Designing an antibody interface for a Variovorax DUF3297 protein

The starting design is an antibody Fv that sits against a DUF3297 family protein from Variovorax, mostly through its third heavy-chain loop, CDR-H3. All structures and binding outcomes here are computed, and none has been measured.

Target sequence: MNDTTARPELPDHLSIDPRSPHHVAAVFEHDIGIRFNGKDRADVEEYCISEGWIRVPAGKTVDRKGKPLLLKIKGRVEVFYR

Starting design: VH: QVQLQESGPGLVKPSETLSLTCTVSGGSSSFSSYFWGWIRQPPGKGLEWIGSIRASGRTYYNPSLKSRVTISVDTSKNQFSLKMNSMTAADTAVYYCARENKVRHPRYIGRISRYFAYWGQGTLVTVSS VL: QSALTQPPSVSGAPGQRVAISCTGSSANIEGFYYVHWYQQLPRTAPKLLIYGSDKRPSGVPDRFSGSQSGTSASLVITGLQPEDEADYFCQSNDIFTTVRVFGTGTKVTVL

Backbone model:
């Protein structure tokens, strides 16, 4: 991707999971910042601005398949390119 | 394939400004696809990142140096440059330019790790009265 | 800016295994996700040796390997050769500031 080209607008709902309907491959070529309740977060796997939540790992807790459990946390979400 | 070459004076007087240029050549021209960095190494010591630039002109600086560093780019010449004001003896170092590649973290949104895939040969800059 | 901590030196005889650790501070460690390694032969520029914690660029022998666990990364050289005598630097990125941070460097001596 050409660095001089305008970056795509960050979507309202975005998931890192390529199987999600909210996965938008083009935005992941860029460094994305996420603030949650005014604080930087680095562990976000999914966000929704309009509904006001992020999805993050629940520490070391895993599901029955050994994958990290995710927490959906409600709050104010701000996103930007760095 | 890609080659980077630093150019500029090797001797700078105290309080003056260092000016270096890196010329990028070789390979298929992908200047706009990468970030471009400056790194320095005082003799016998470790590596210090100075800053990086992308083709759009957006810059990223080491906070410890930011107040006296300017990095610029001329995409028509495949060149990027470093200016560092107020040089002192502590700034004596080999200055390298490098191509900065990325690797995306597969789990977290927007996490990109950057590394220096190709380096110039380096140029020694001595700050001496 | 905090550097990543490496031992100042390690040594080994030809054919032996040496390991170099790379440790960040607690602030860098928890935001820390990939470590890259560079080899610097005497009086030369650094050369990329490992990127993305464990990936070798083309032309790097498979006796060089990288790994990362928790808050530390490691570079391992097996079958140590005389030409491996060099300085080795790890490097990562601060996750919030994006500052590129180098390790303190490790001199490998081949006995």

Antibody residues are marked HC (heavy chain) or LC (light chain) and numbered sequentially along each chain, while unmarked residues belong to the target. In CDR-H3, HC I109 lies among L14, I16, F28, I32, I34 and the stretch from V44 to Y47, and HC K102 and HC R107 form salt bridges with E29 and E45, respectively. CDR-H1 and CDR-H2 meet D3, and CDR-L3 rests against the D40 to A42 loop. Each design is compared with the reference, meaning the best design so far.

What happens with HC S32F and HC Y108W? Predicted binding is reduced, so neither is kept. HC F32 retains the backbone hydrogen bond to D3, and HC W108 still covers D43, E45 and P57. However, HC I109 loses contact with I16 and HC R111 with A42. The larger ring may nudge CDR-H3, though the two changes cannot be separated.

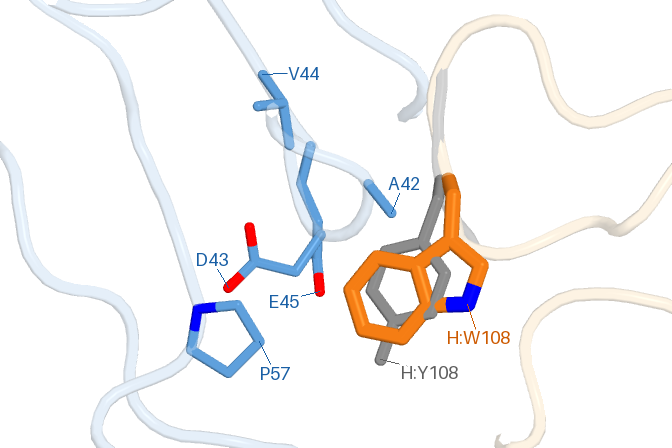
HC Y108W near target D43, E45 and P57, with the old side chain gray, the new one orange and target residues blue. Dashes in these pictures mark polar contacts in a single prediction; some don't hold up in repeat predictions, and the text doesn't count them.

How does the design fare with HC Y60F and HC I109R? The pair is computed to be strongly unfavorable, and the antibody can no longer be placed reliably. HC Y60 only grazes R82 in the reference, whereas HC I109 fills a largely hydrophobic pocket. Burying a charged arginine there is the likelier problem.

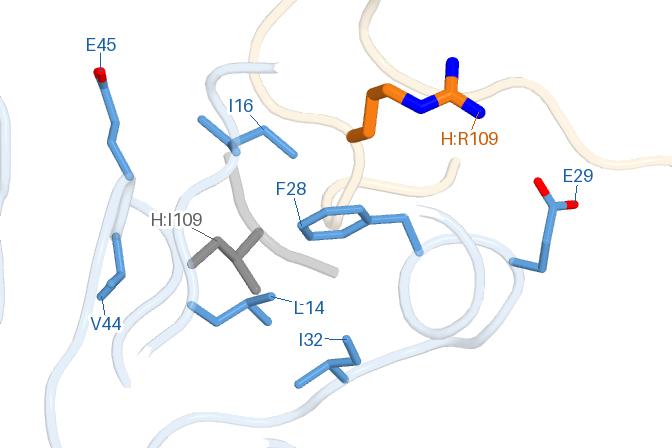
HC I109R, laid onto the reference pose, among target L14, I16, F28, I32 and V44.

What about HC R107L with HC I112L? Predicted binding is about unchanged, and the reference stays. HC L107 gives up the arginine's salt bridge to E45 and its packing against P57 and P68. HC L112 just brushes D31, where isoleucine rests on H30 and D31. HC R104 gains a hydrogen bond to the F28 backbone, but others disappear, so the contacts do not explain why the cost is so small.

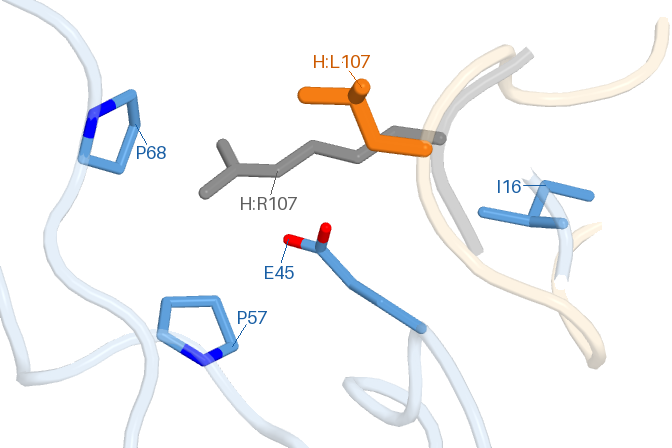
HC R107L beside target I16, E45, P57 and P68.

Where do HC I109T and LC F96G lead? Predicted binding is greatly reduced, with no dependable bound arrangement. Threonine is branched like isoleucine, but it is smaller and brings a hydroxyl into the hydrophobic pocket. Glycine removes the CDR-L3 ring that lies over D40, R41 and A42. Either loss could matter.

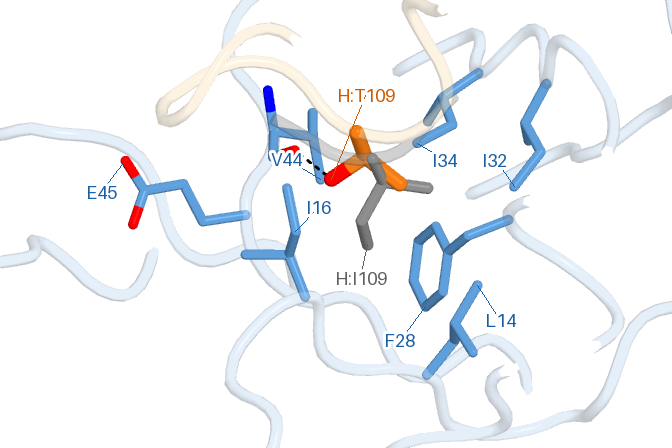
HC I109T among target L14, I16, F28, I32, I34 and V44.

What follows from HC R107W and LC F96E? The combination is computed to be unfavorable. HC W107 leans on K67 in place of E45, P57 and P68, and the salt bridge from HC K102 to E29 is lost. LC E96 hardly reaches D40, and a carboxylate is plausibly a poor substitute for a ring beside that acidic residue.

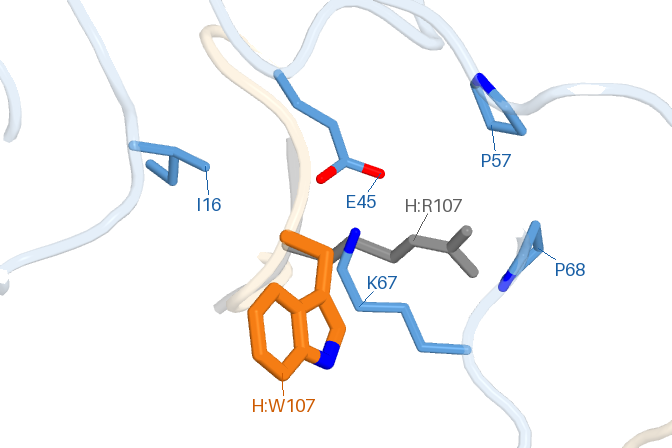
HC R107W with target E45, P57, K67 and P68.

And if the same positions take HC R107N and LC F96M? Predicted binding is again reduced. HC N107 only skims I16 and E45, LC M96 only skims D40, and HC K102 again loses its salt bridge. Since an earlier design tolerates leucine at HC 107, suspicion falls on losing LC F96, whose flat shape a flexible methionine may not reproduce.

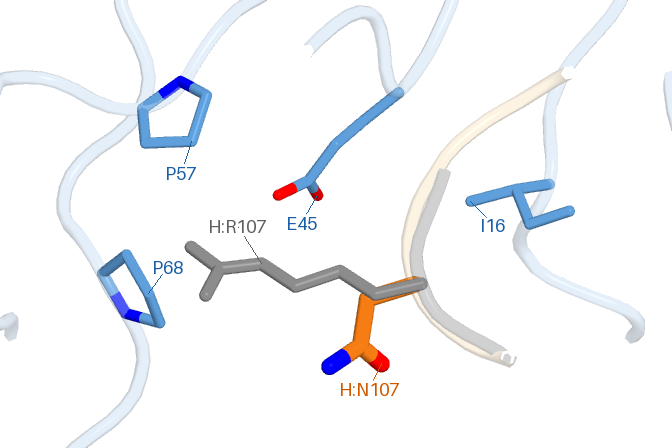
HC R107N beside target I16, E45, P57 and P68.

How do HC S56D and HC R104I fare? Predicted binding is improved, and this design becomes the reference. In CDR-H2, the serine's hydrogen bonds to D3 give way to a faint contact between HC D56 and T4. In CDR-H3, HC I104 rests against E29, where the arginine lies on F28, and HC I109 loses contact with I16. These contacts do not explain the gain. Trimming the positive charge of these arginine-rich loops might help, but neither change can be credited alone.

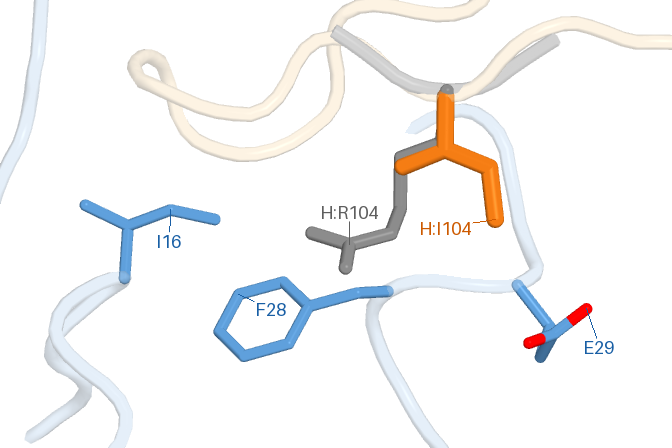
HC R104I near target I16, F28 and E29.

What do HC R58K and HC R111H do to this reference? Predicted binding is essentially unchanged, so they are left out. HC K58 eases away from R7, giving up packing but also a close approach of like charges. HC H111 keeps the arginine's contact with A42 and adds a hydrogen bond to its backbone. An extra hydrogen bond need not bring a net gain, since both partners must give up bonds to water.

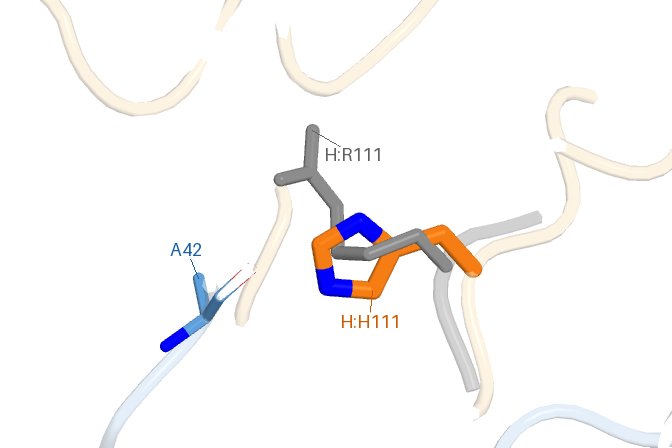
HC R111H beside target A42.

What if HC R111S is paired with LC F96D? This is computed to be strongly unfavorable. HC S111 keeps only a trace of the contact with A42, and LC D96 leaves the D40 to A42 loop and loses the backbone hydrogen bond to R82. Both changes strip packing from the same loop, and aspartate may also be repelled by D40. HC I109 regains I16, evidently without compensating.

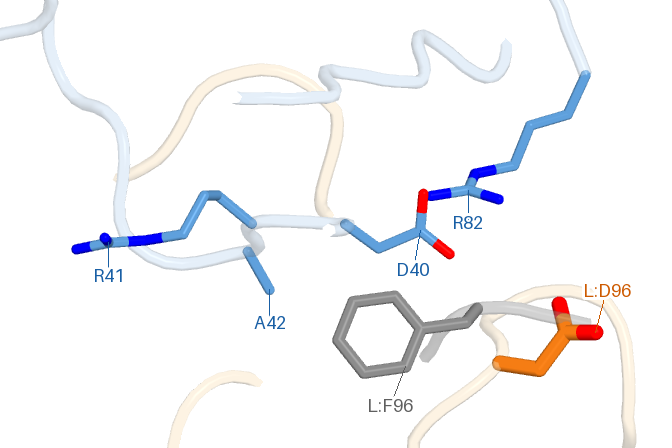
LC F96D with target D40, R41, A42 and R82.

How does the design respond to HC Y34L and HC F35L in CDR-H1? Predicted binding stays about level, and the reference stands. There, HC F35 lies against D3 and HC Y34 grazes it, while neither leucine holds a lasting target contact. Elsewhere, HC R54 gains a hydrogen bond to H30 and HC K102 loses one to E29. The aromatic contacts with D3 seem to contribute little.

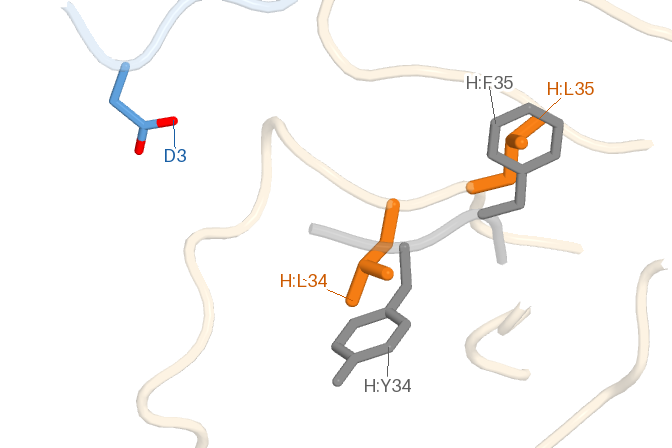
HC Y34L and HC F35L near target D3.

What comes of HC G110Q with LC I95V? The pair is computed to be favorable, and both changes join the reference. Glycine only brushes H30, D31 and I32, but HC Q110 fits against I34, R41, A42 and V44 and hydrogen bonds to the backbones of R41 and V44. LC V95 trades packing on A42 for a backbone hydrogen bond to R82, and contacts around E29, H30 and R82 rearrange. Glutamine plausibly fills unused space while its amide satisfies the target's backbone, although its effect is not isolated.

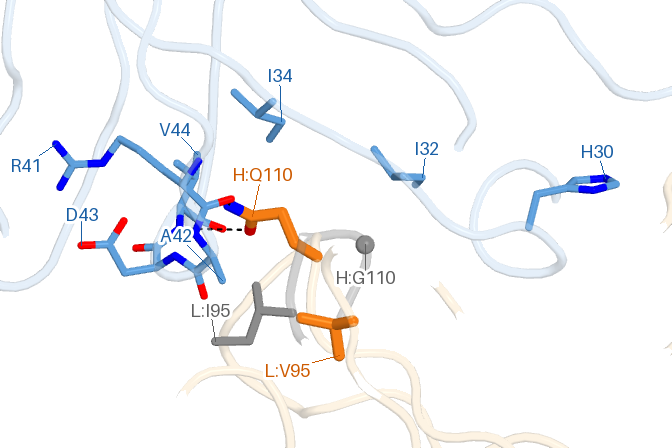
HC G110Q and LC I95V with target I34, R41, A42 and V44.

What is the effect of HC I109N and HC R114K? Predicted binding is greatly reduced, and no trustworthy placement emerges. Asparagine puts a polar amide where isoleucine meets the hydrophobic pocket. HC R114, also in CDR-H3, forms a salt bridge with D31 and a hydrogen bond to the E29 backbone in the reference. Lysine keeps the charge but may not manage both interactions.

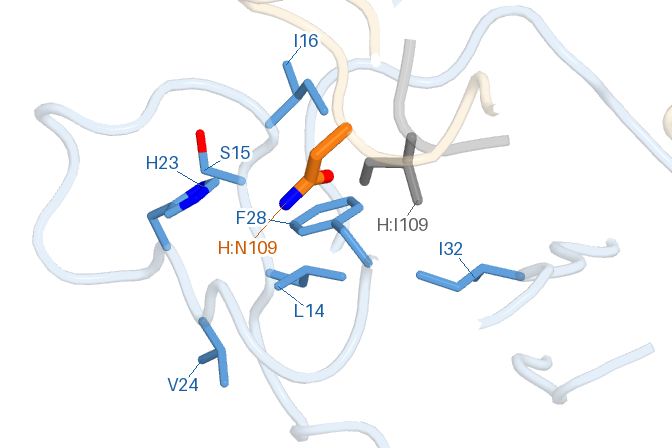
HC I109N, laid onto the reference pose, among target L14, I16, F28 and I32.

How about HC R58T with HC R114N? The design is computed to be strongly unfavorable. Neither new residue stays in touch with the target, so the hydrogen bond from HC R58 to the R82 backbone goes, as do the links from HC R114 to E29 and D31. HC Q110 also loosens its hold on R41 and V44, and HC R54 leaves H30. Losing the D31 salt bridge is a plausible cause, though threonine may share the blame.

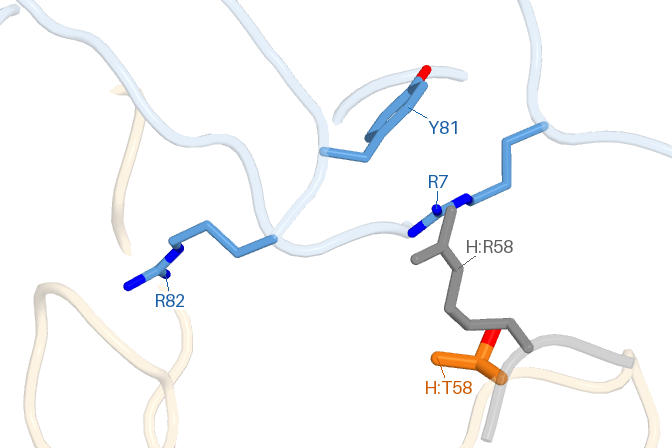
HC R58T near target R7, Y81 and R82.

Where do HC S32N and HC Y60F leave the design? Predicted binding is about unchanged, and neither is adopted. HC N32 grazes D3, where serine now has no stable contact. HC F60 still lies against R82 but lacks the hydroxyl that bonds to its backbone, and HC I112 slips off F28. The hydroxyl appears dispensable, which supports blaming HC I109R in the earlier design containing HC Y60F.

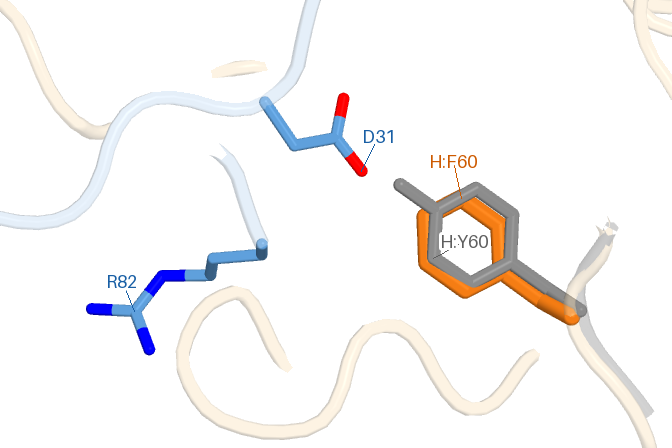
HC Y60F beside target D31 and R82.

What happens when CDR-H2 takes HC R54H and HC R58H? The pair is computed to be roughly neutral, so the reference holds. HC H54 preserves the packing against H30. HC H58 rests on R7 and hydrogen bonds to it, replacing a like-charge approach and the bond to R82. HC F35 and HC D56 also pick up contacts with H30. Arginine thus seems optional at HC 58, pointing toward HC R114N as the costlier partner of HC R58T.

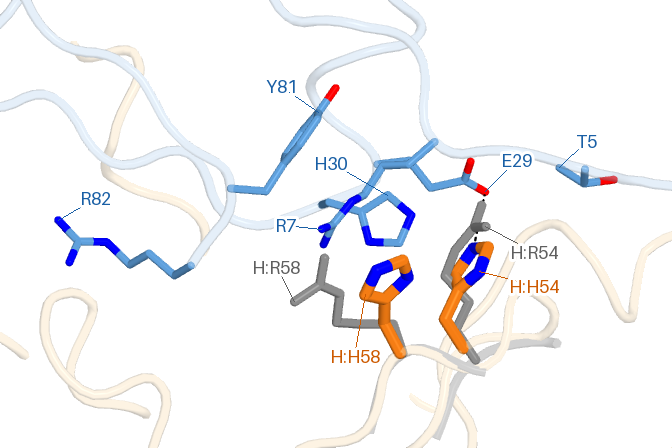
HC R54H and HC R58H with target R7, H30 and R82.

What do HC F35Y and HC D56E bring? Predicted binding is much the same, and they are not carried forward. HC Y35 adds glancing contacts with H30 and D31 to the existing one with E29. HC E56 adds T4 to the aspartate's faint contacts with T5, R7 and H30. Both remain at the rim, where a little extra reach apparently matters little.

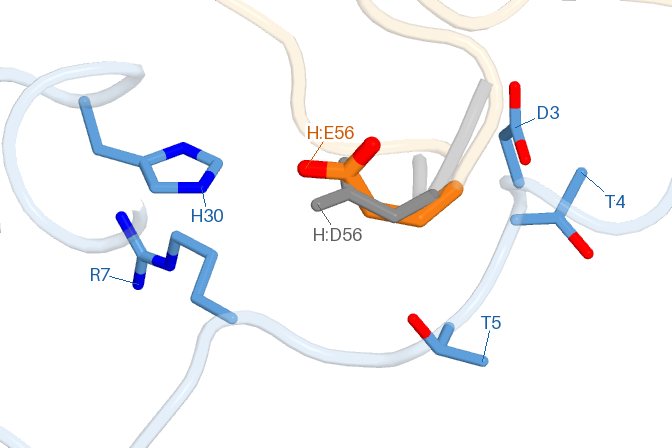
HC D56E near target T4, T5, R7 and H30.

The best design overall carries HC S56D, HC R104I, HC G110Q and LC I95V. Its predicted binding is greatly improved over the start, and its interface is modelled with confidence.

Final design: VH: QVQLQESGPGLVKPSETLSLTCTVSGGSSSFSSYFWGWIRQPPGKGLEWIGSIRADGRTYYNPSLKSRVTISVDTSKNQFSLKMNSMTAADTAVYYCARENKVIHPRYIQRISRYFAYWGQGTLVTVSS VL: QSALTQPPSVSGAPGQRVAISCTGSSANIEGFYYVHWYQQLPRTAPKLLIYGSDKRPSGVPDRFSGSQSGTSASLVITGLQPEDEADYFCQSNDVFTTVRVFGTGTKVTVL

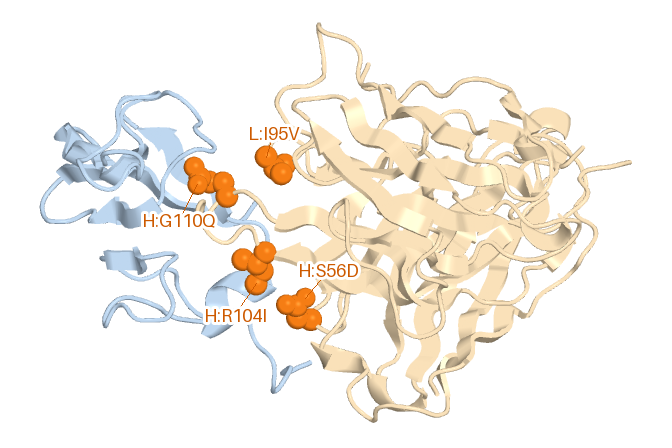
The whole final complex, with the target pale blue, the binder pale orange and side chains that differ from the start as orange spheres.

What, then, does this target want? The predictions favor a hydrophobic isoleucine at HC 109 in the pocket around L14, I16, F28, I32 and I34, and an aromatic ring at LC 96 over the D40 to A42 loop. They also favor arginine at HC 114, reaching D31 and the E29 backbone. Glutamine at HC 110, bonding to the R41 and V44 backbones, is favored together with valine at LC 95. So is isoleucine at HC 104, which rests on F28 in the final model, together with aspartate at HC 56. Because the changes come in pairs, each single-position preference is an inference.

The predictions argue against polar or charged residues at HC 109, against removing the ring at LC 96, and against giving up HC R114. They also discourage combining bulkier residues at HC 32 and HC 108. Much of the rim formed by CDR-H1 and CDR-H2 tolerates moderate substitutions, usually with no predicted gain.